User: The target is a DNA-binding MarR family transcriptional regulator from Pseudomonadota, possibly just one domain of it.

Target sequence: MQTNNIGFLLTDIIRLMRREYSKSDLCMTPMQARALVYVSHCEGIRQVQLAEMLDIQPITLARLIDQLAEDELVERRPDPKDRRAYGLYLMDKSAPLLEKIDIEVKRVREKALQGLTEEQANALQGALSVMHKNLSTDLSL

Starting nanobody, numbered sequentially along the chain: QVQLQESGGGLVQPGGSLRLSCAASGTELGLNNVGWYRQAPGKERELVASIISVVITNYAESVEGRFTISRDNVKNTLYLQMNSLKPEDTAMYYCRDDNRDSWGQGTQVTVSS

Modelled complex:
């Protein structure tokens, strides 16, 4: 089946969702918002680890984090186990911005899932989670 | 080597709450796909809650709305907050790191009047 290339479909859905996010008035780039969300779920994450998750170069992330720190949204703290390493932490000013981001994520999700039943939406998330597990299962990681 | 140590289980009345903890060493739970599983006597081990891709949480239908998975990367600890506990939640609860294919020893939760 030629149209069963799930990779093209997923990539195009991501592109369309990104377009929907751009309609928000958050005053930050999608990459800045993603970085902030990752820090909120994984405080203490190092910049090199976050760069890997965002699939961007470490220097690109460093500049992005500098911008977020200038806006008083994140800060670097020394790693207690390695004084030369820094972890990323939220500052209090980020809380209302994260709430706005969450609202936009829910709005775009609701639009993307329109027309699906709750059972179909749950099954979709389950299937995507299995795909993620299959692609992440490498014990050498 | 990876070591996962659960704690926080115990005996609680229906409607009560417990918070499970899973302290880890030899792995970084904050970056890995991690989760809580449970096994009641005579039943197969089942997924209760998981975090994948750092930001995605999944819950078994039977616990959604009552349980909350979270983690603290500084402490390298995974949590399961269990509210509105029911007798059918009685089980041995296990912490798992999917990336390392590692399990904890388990902590018993018993919900009984």
């Amino acid at each position: 089946m030629q149209t069963n290339n799930i990779g093209f479909l997923l990539t195009d859905i991501i592109r369309l969702m990104r377009r929907e996010y751009s309609k928000s008035d958050l005053c930050m780039t999608p990459m800045q918002a993603r970085a902030l969300v990752y820090v909120s779920h994984c405080e203490g994450i190092r910049q090199v680890q976050l760069a890997e998750m965002l699939d961007i170069q470490p220097i690109t992330l460093a500049r992005l984090i500098d911008q977020l720190a200038e806006d008083e949204l994140v800060e670097r703290r020394p790693d207690p186990k390695d004084r030369r390493a820094y972890g990323l932490y939220l500052m209090d000013k980020s809380a209302p911005l994260l709430e706005k981001i969450d609202i936009e994520v829910k709005r775009v999700r609701e639009k993307a899932l329109q027309g699906l039943t709750e059972e179909q939406a749950n099954a979709l998330q389950g299937a995507l989670s299995v795909m993620h597990k299959n692609l992440s299962t490498d014990l050498s990681l | 080597q990876v070591q996962l140590q659960e704690s926080g289980g115990g005996l609680v009345q229906p409607g009560g709450s417990l918070r499970l903890s899973c302290a880890a060493s030899g792995t970084e739970l904050g970056l890995n796909n991690v989760g809580w599983y449970r096994q009641a006597p005579g039943k197969e081990r089942e997924l209760v809650a998981s975090i994948i891709s750092v930001v995605i949480t999944n819950y078994a239908e039977s616990v959604e709305g009552r349980f909350t998975i979270s983690r603290d990367n500084v402490k390298n600890t995974l949590y399961l907050q269990m509210n509105s506990l029911k007798p059918e939640d009685t089980a041995m609860y296990y912490c798992r790191d999917d990336n390392r294919d590692s399990w904890g020893q388990g902590t018993q939760v018993t919900v009984s009047s």

Nothing here is measured: all structures and effects on binding are a model's predictions.

In round 1, does N99Y/R100Y weaken or strengthen the binder's association with the target?

Advisor: It is predicted to weaken it, so the starting design remains the reference. In the binder's CDR3, N99 only grazes target D138 and L139, and R100 has no lasting contact. The double tyrosine variant cannot be placed reliably, and the sparse original contacts do not explain why.

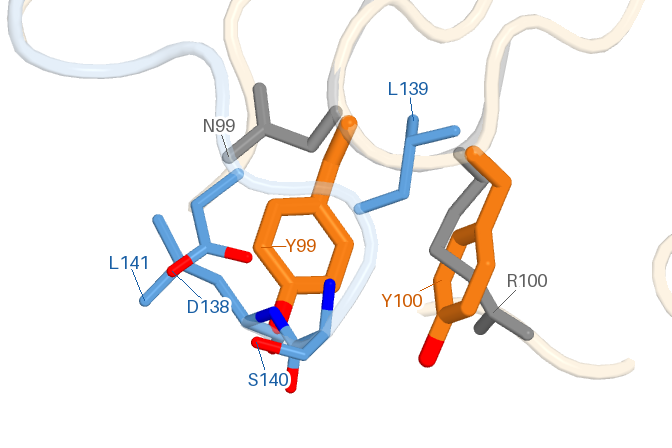
N99Y/R100Y laid onto the earlier pose near target D138, L139, S140 and L141, with old side chains gray, new ones orange and target residues blue. In every panel, a dashed line is a polar contact in that particular model; the text follows the consensus of the predictions, so the two can differ.

User: Does I52N/V54Y lose affinity for the target?

Advisor: Yes, a large loss is predicted. In CDR2, I52 rests against target S129 and H132, and V54 against target H41 and M53. The variant has no dependable pose. A polar amide at 52 or a bulky ring at 54 could spoil this packing, but their effects cannot be separated.

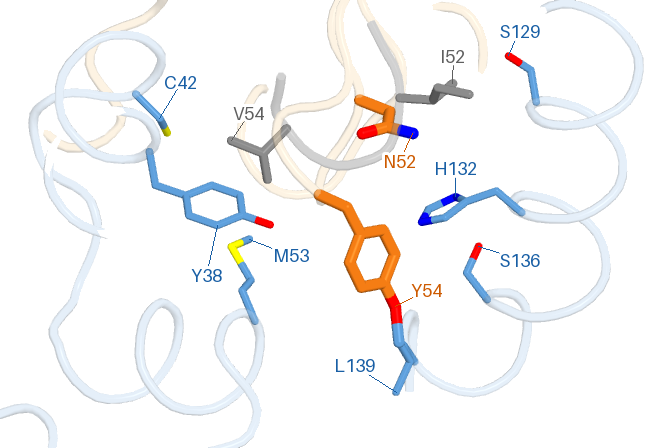
I52N/V54Y with target Y38, C42, M53, S129 and H132.

User: Does V54F/R100S enhance binding?

Advisor: No, it reduces predicted binding. F54 lies against target Y38, C42, I45 and M53, while position 100 still has no stable partner. The binder shifts: its V74 reaches target P80, but L31 leaves target I45, and the hydrogen bonds from T57 to target Q125 and N58 to target S129 disappear. The ring may fit only by displacing the binder.

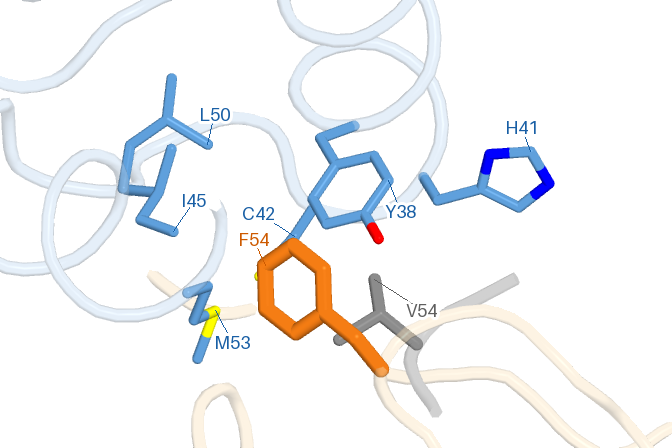
V54F with target Y38, H41, C42, I45 and M53.

User: Does L31R/N58G weaken or strengthen the association?

Advisor: It weakens it sharply in the model, leaving the pose uncertain. L31 in CDR1 sits against target C42, I45 and Q49, while N58 in CDR2 hydrogen-bonds to target Q125 and S129. Arginine brings charge to a partly nonpolar patch and glycine removes the bonding side chain, so either could be responsible.

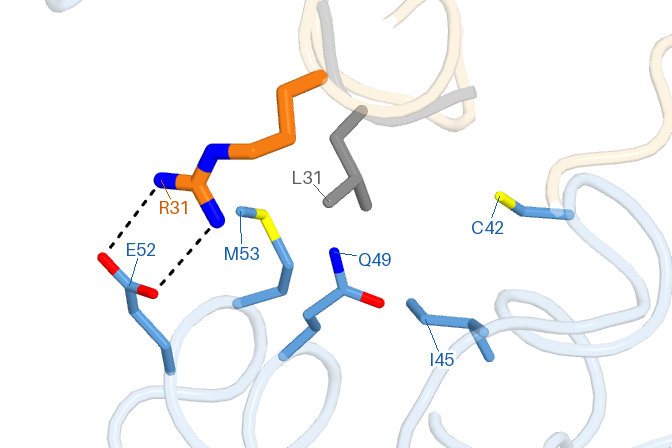
L31R with target C42, I45, Q49, E52 and M53.

User: Does G30R/N33L lose affinity?

Advisor: Yes, predicted affinity falls steeply, and no convincing pose emerges. Both CDR1 residues make only glancing contact, G30 with target C42 and N33 with target H132 and S136. Losing glycine's backbone freedom might matter, but the contacts give no clear explanation.

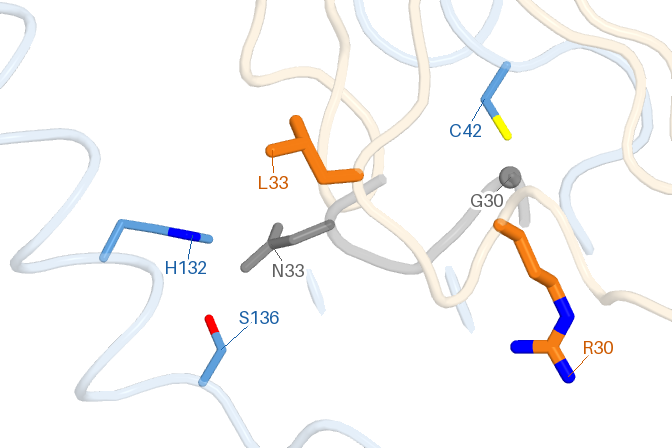
G30R/N33L with target C42, H132 and S136.

User: Does S53T/D98L enhance binding?

Advisor: No, binding is expected to drop. S53 in CDR2 lies against target H132, and D98 in CDR3 brushes target K133. Threonine adds a branch near the backbone, and leucine removes a negative charge near a lysine. Without a reliable pose for the variant, neither can be singled out.

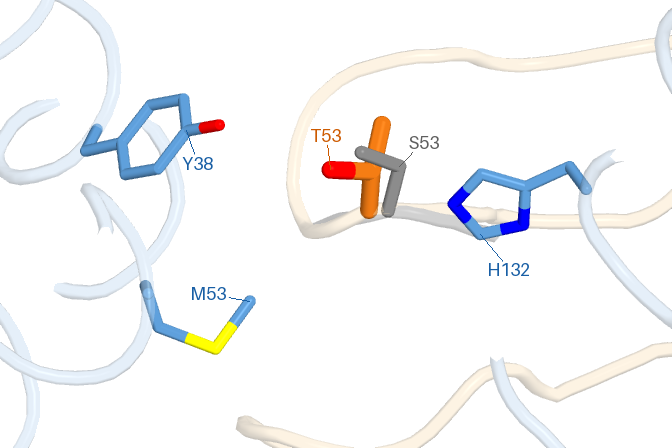
S53T with target Y38, M53 and H132.

User: Does S53W alone weaken or strengthen the association?

Advisor: The prediction is that it weakens it. Tryptophan replaces the small serine beside target H132, and the model no longer settles on a pose. The site probably lacks room for so large a ring.

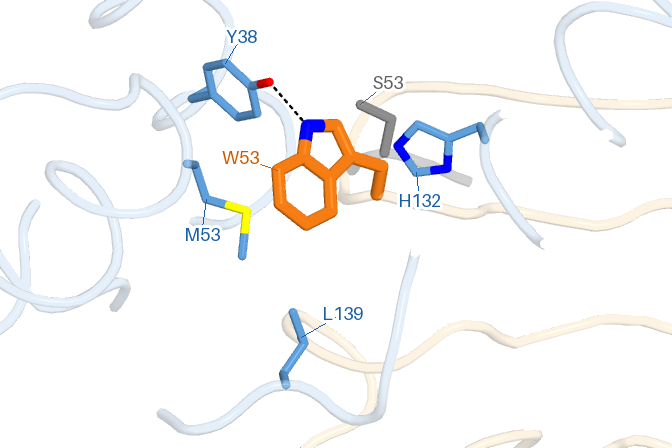
S53W with target Y38, M53, H132 and L139.

User: Does E28Y/N99F lose affinity?

Advisor: Yes, the model predicts a loss. E28 in CDR1 just reaches target Q49, and N99 skims target D138 and L139. As in round 1, a variant with a ring at 99 has no trustworthy pose, though again a second mutation clouds the cause.

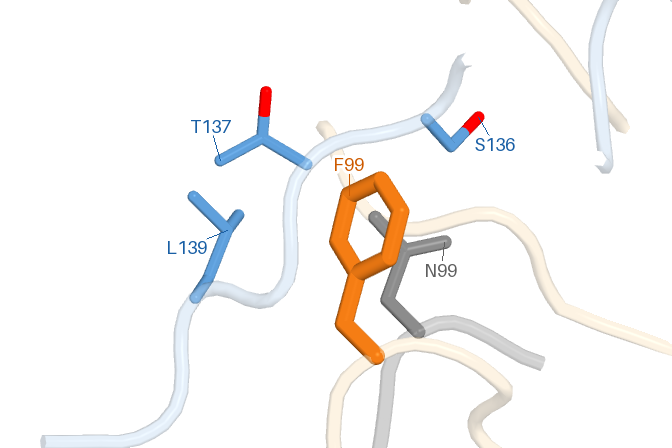
N99F with target S136, T137 and L139.

User: Does N32Y/N99K enhance binding?

Advisor: Yes, it enhances predicted binding and becomes the reference. N32 in CDR1 has no steady partner, whereas Y32 nestles against target M53, H132, S136, L139 and L141. K99 turns a marginal contact into packing against target L139 and hydrogen bonds to the backbone of target T137 and L139. The ring plausibly covers nonpolar surface while the long lysine reaches backbone carbonyls near the target's C-terminus, so the credit stays with the pair.

Elsewhere, binder E28 gains a salt bridge with target R46, N33 a hydrogen bond to target S136, and V55 contact with target V37. Binder L31 leaves target I45, and the T57 bond to target Q125 and N58 bond to target S129 are lost.

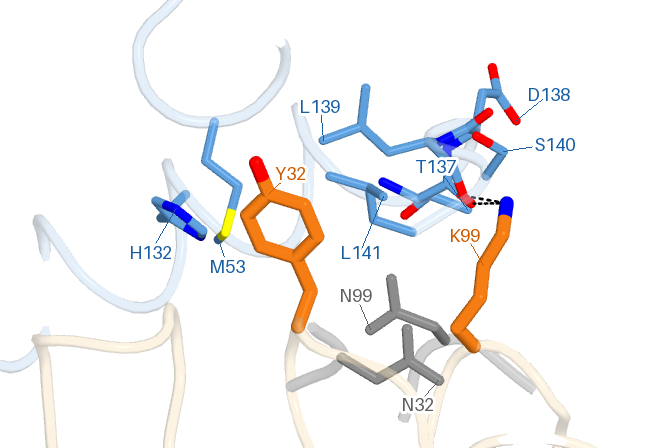
N32Y/N99K with target M53, H132, T137, L139 and L141.

User: Does L31Y/D98Q weaken or strengthen the association?

Advisor: It is predicted to weaken it greatly. In the new reference, L31 touches target Q49, M53 and L141, and D98 forms a salt bridge with target K133. Y31 touches target C42, Q49 and M53 and hydrogen-bonds to that glutamine, but lets go of L141. Neutral Q98 finds no steady partner. Binder Y32 and V55 also lose some packing, so the new bond apparently cannot offset the losses.

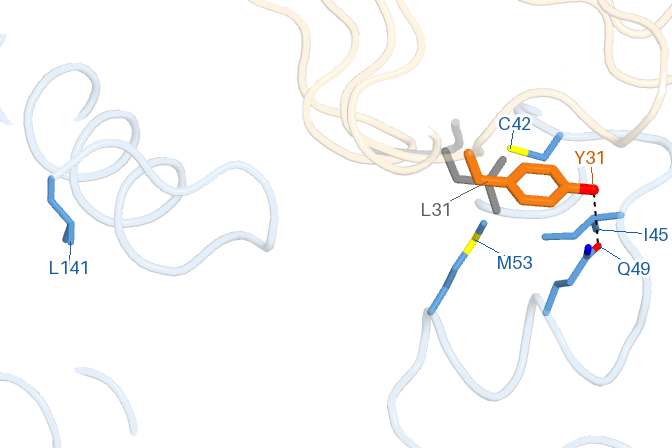
L31Y with target C42, I45, Q49, M53 and L141.

User: Does L31P lose affinity?

Advisor: Yes, and the computed loss is large. Proline keeps contact with target M53 and L141 but not Q49, and binder N33 loses its hydrogen bond to target S136. The shorter, rigid residue likely fills the patch less well and may distort CDR1.

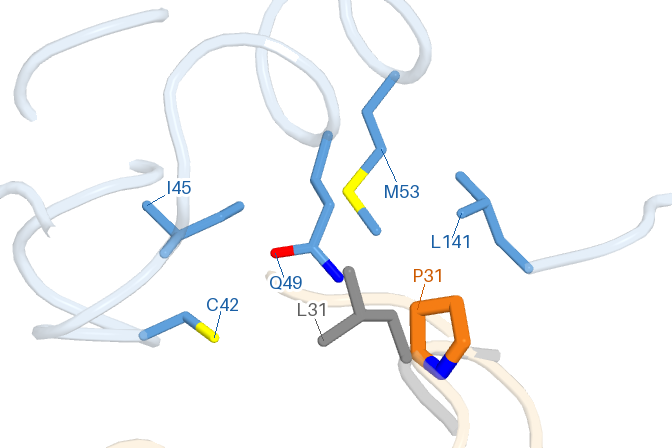
L31P with target I45, Q49, M53 and L141.

User: Does I52M/S53N enhance binding?

Advisor: Yes, predicted binding improves, and both mutations join the reference. I52 at this stage touches only target H132, while the longer, flexible M52 spans target S129 and H132. S53 makes faint contact with target Y38, M53 and H132, while N53 hydrogen-bonds to that tyrosine. Modest extra reach seems to suit these positions, though neither mutation is tested alone.

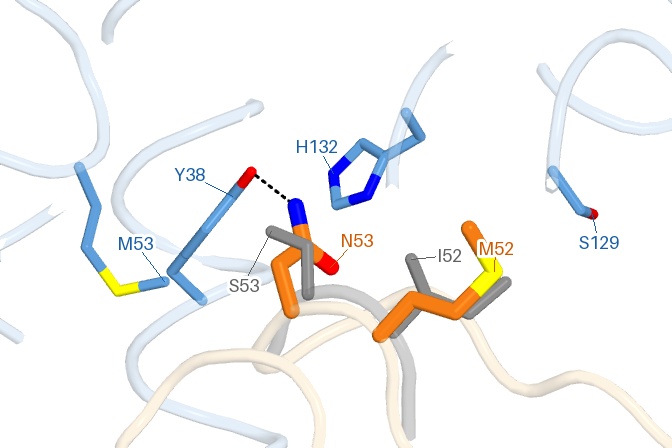
I52M/S53N with target Y38, M53, S129 and H132.

User: Does N33Y weaken or strengthen the association?

Advisor: It strengthens it in the model and is carried forward. N33 offers a hydrogen bond to target S136. Y33 instead lies along target H132, K133 and S136, hydrogen-bonding to the histidine and to the lysine's backbone. A broad ring with a polar tip appears well matched to this helix face.

Binder Y32 gives up target H132 and S136 but gains a backbone-to-backbone hydrogen bond with target L141, and K99 now bonds to the side chain and backbone of target S136.

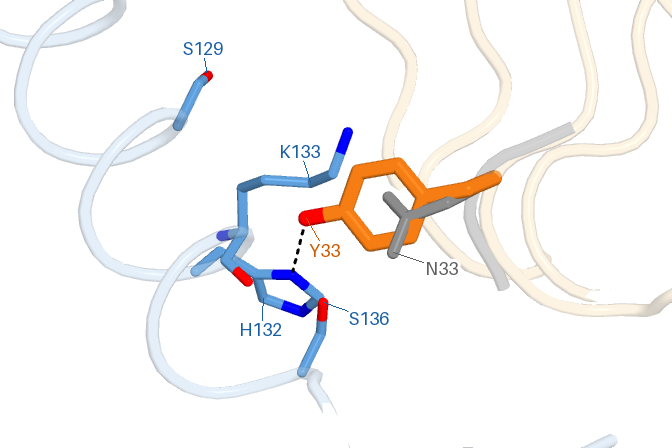
N33Y with target S129, H132, K133 and S136.

User: Does M52I/R100S lose affinity?

Advisor: Yes, predicted affinity is lower. I52 keeps methionine's contacts with target S129 and H132. However, R100 in the reference hydrogen-bonds to the backbone of target S140, and serine makes no lasting contact. Binder T57 and K99 pick up contacts, but the backbone bond between Y32 and target L141 goes, as does K99's bond to the backbone of target S136. This points toward position 100 without isolating it.

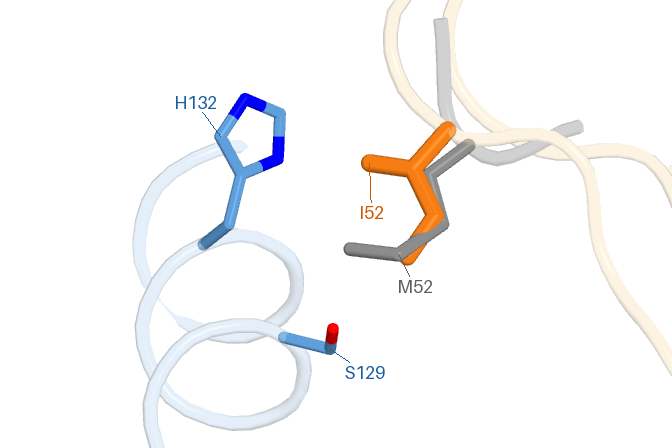
M52I with target S129 and H132.

User: Does R100H enhance binding?

Advisor: No, it reduces modelled binding. Histidine also fails to keep the bond to target S140. Binder K99 takes over that backbone contact, but L31 and Y32 lose their backbone bonds to target L141, and V55 leaves target V37. Arginine's length and hydrogen-bond donors probably help hold the target's tail against the binder.

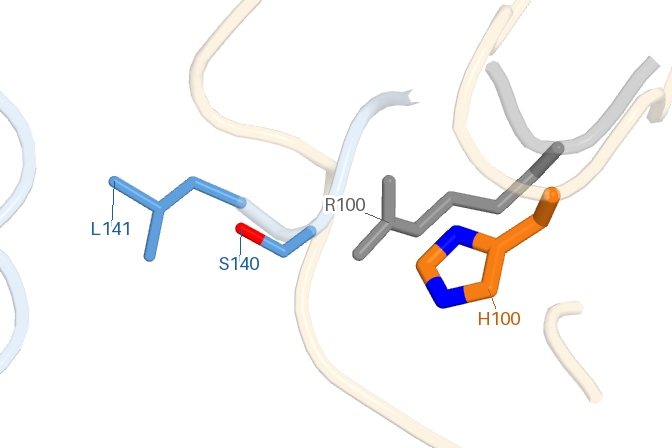
R100H with target S140 and L141.

User: Does N58S/D98Y weaken or strengthen the association?

Advisor: It weakens the predicted association considerably. N58 only skims target S129 by now, and serine has no steady contact. Y98 trades the salt bridge with target K133 for a faint touch on target L139. Binder L31 also leaves target I45, and Y32 loses its backbone bond to target L141. The missing charge is the likelier cause, as every variant replacing D98 has fared worse, though always alongside another mutation.

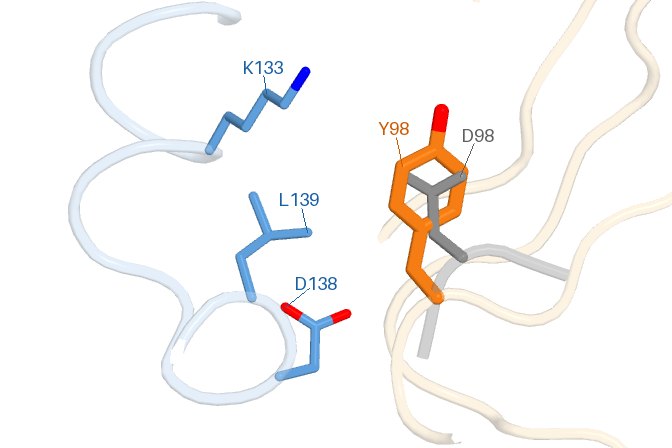
D98Y with target K133, D138 and L139.

User: Does L31N lose affinity?

Advisor: Yes, a heavy loss is predicted. L31 fits among target I45, Q49, M53 and L141, and its backbone bonds to that of L141. N31 retains only L141, through packing and a hydrogen bond. Despite some new contacts elsewhere, binder E28 loses its salt bridge with target R46, Y32 loses its bond to target L141, and E61 comes near the like charge of target E118. Asparagine is close to leucine in size, which suggests that nonpolar character matters here.

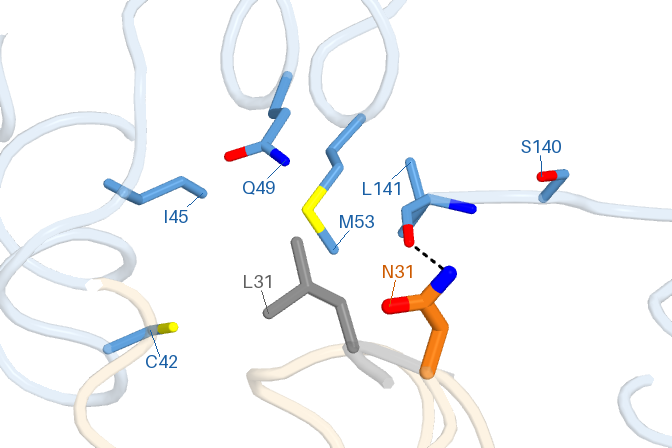
L31N with target I45, Q49, M53 and L141.

User: Does K99F enhance binding?

Advisor: No, predicted binding declines. Phenylalanine rests against target S136 and T137, but its ring cannot replace lysine's hydrogen bonds to S136. Binder Y33 also loses contact with that serine, and Y32 its backbone bond to target L141. The position seems to need a long hydrogen-bond donor more than aromatic bulk.

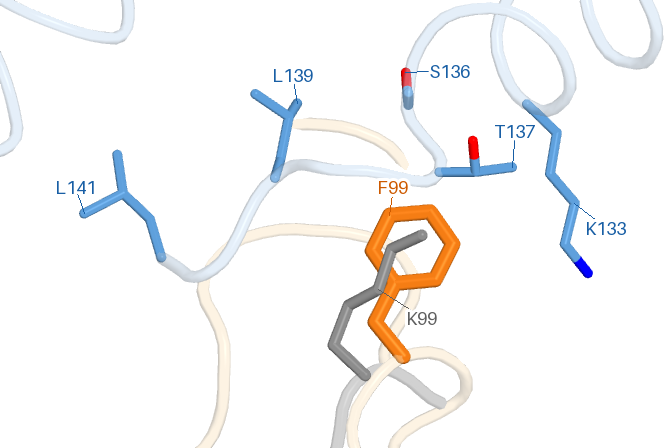
K99F with target K133, S136, T137 and L139.

User: Which design is best overall, and what does this target want?

Advisor: The best is the reference from round 13, carrying N32Y/N33Y/I52M/S53N/N99K. It is predicted to bind far better than the start, with a confidently modelled interface.

Final sequence: QVQLQESGGGLVQPGGSLRLSCAASGTELGLYYVGWYRQAPGKERELVASIMNVVITNYAESVEGRFTISRDNVKNTLYLQMNSLKPEDTAMYYCRDDKRDSWGQGTQVTVSS

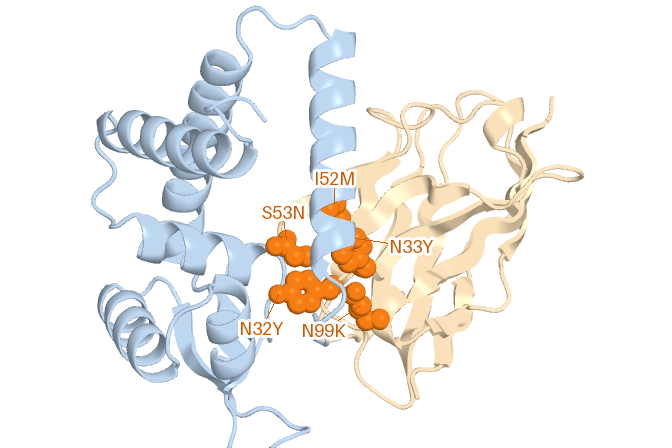
The whole final complex, with the target pale blue, the binder pale orange and side chains that differ from the start as orange spheres.

The predictions favor a CDR1 with leucine at 31, among target I45, Q49, M53 and L141, followed by two tyrosines. Y32 covers target M53, L139 and L141, and Y33 combines packing with hydrogen bonds along target H132 to S136. Binder E28 adds a salt bridge to target R46, despite sitting near target D79.

In CDR2, they favor moderate sizes: methionine at 52 against target S129 and H132, asparagine at 53 bonding to target Y38, and the original valines at 54 and 55 against the helix bearing target Y38 and H41. In CDR3, they favor an acid at 98 for target K133, then lysine and arginine at 99 and 100, donating hydrogen bonds to target S136 and S140.

They argue against replacing binder L31, putting tryptophan at 53 or phenylalanine at 99, and shortening R100. Rings at 54 and loss of the charge at 98 also look unfavorable, though that evidence comes only from paired mutations.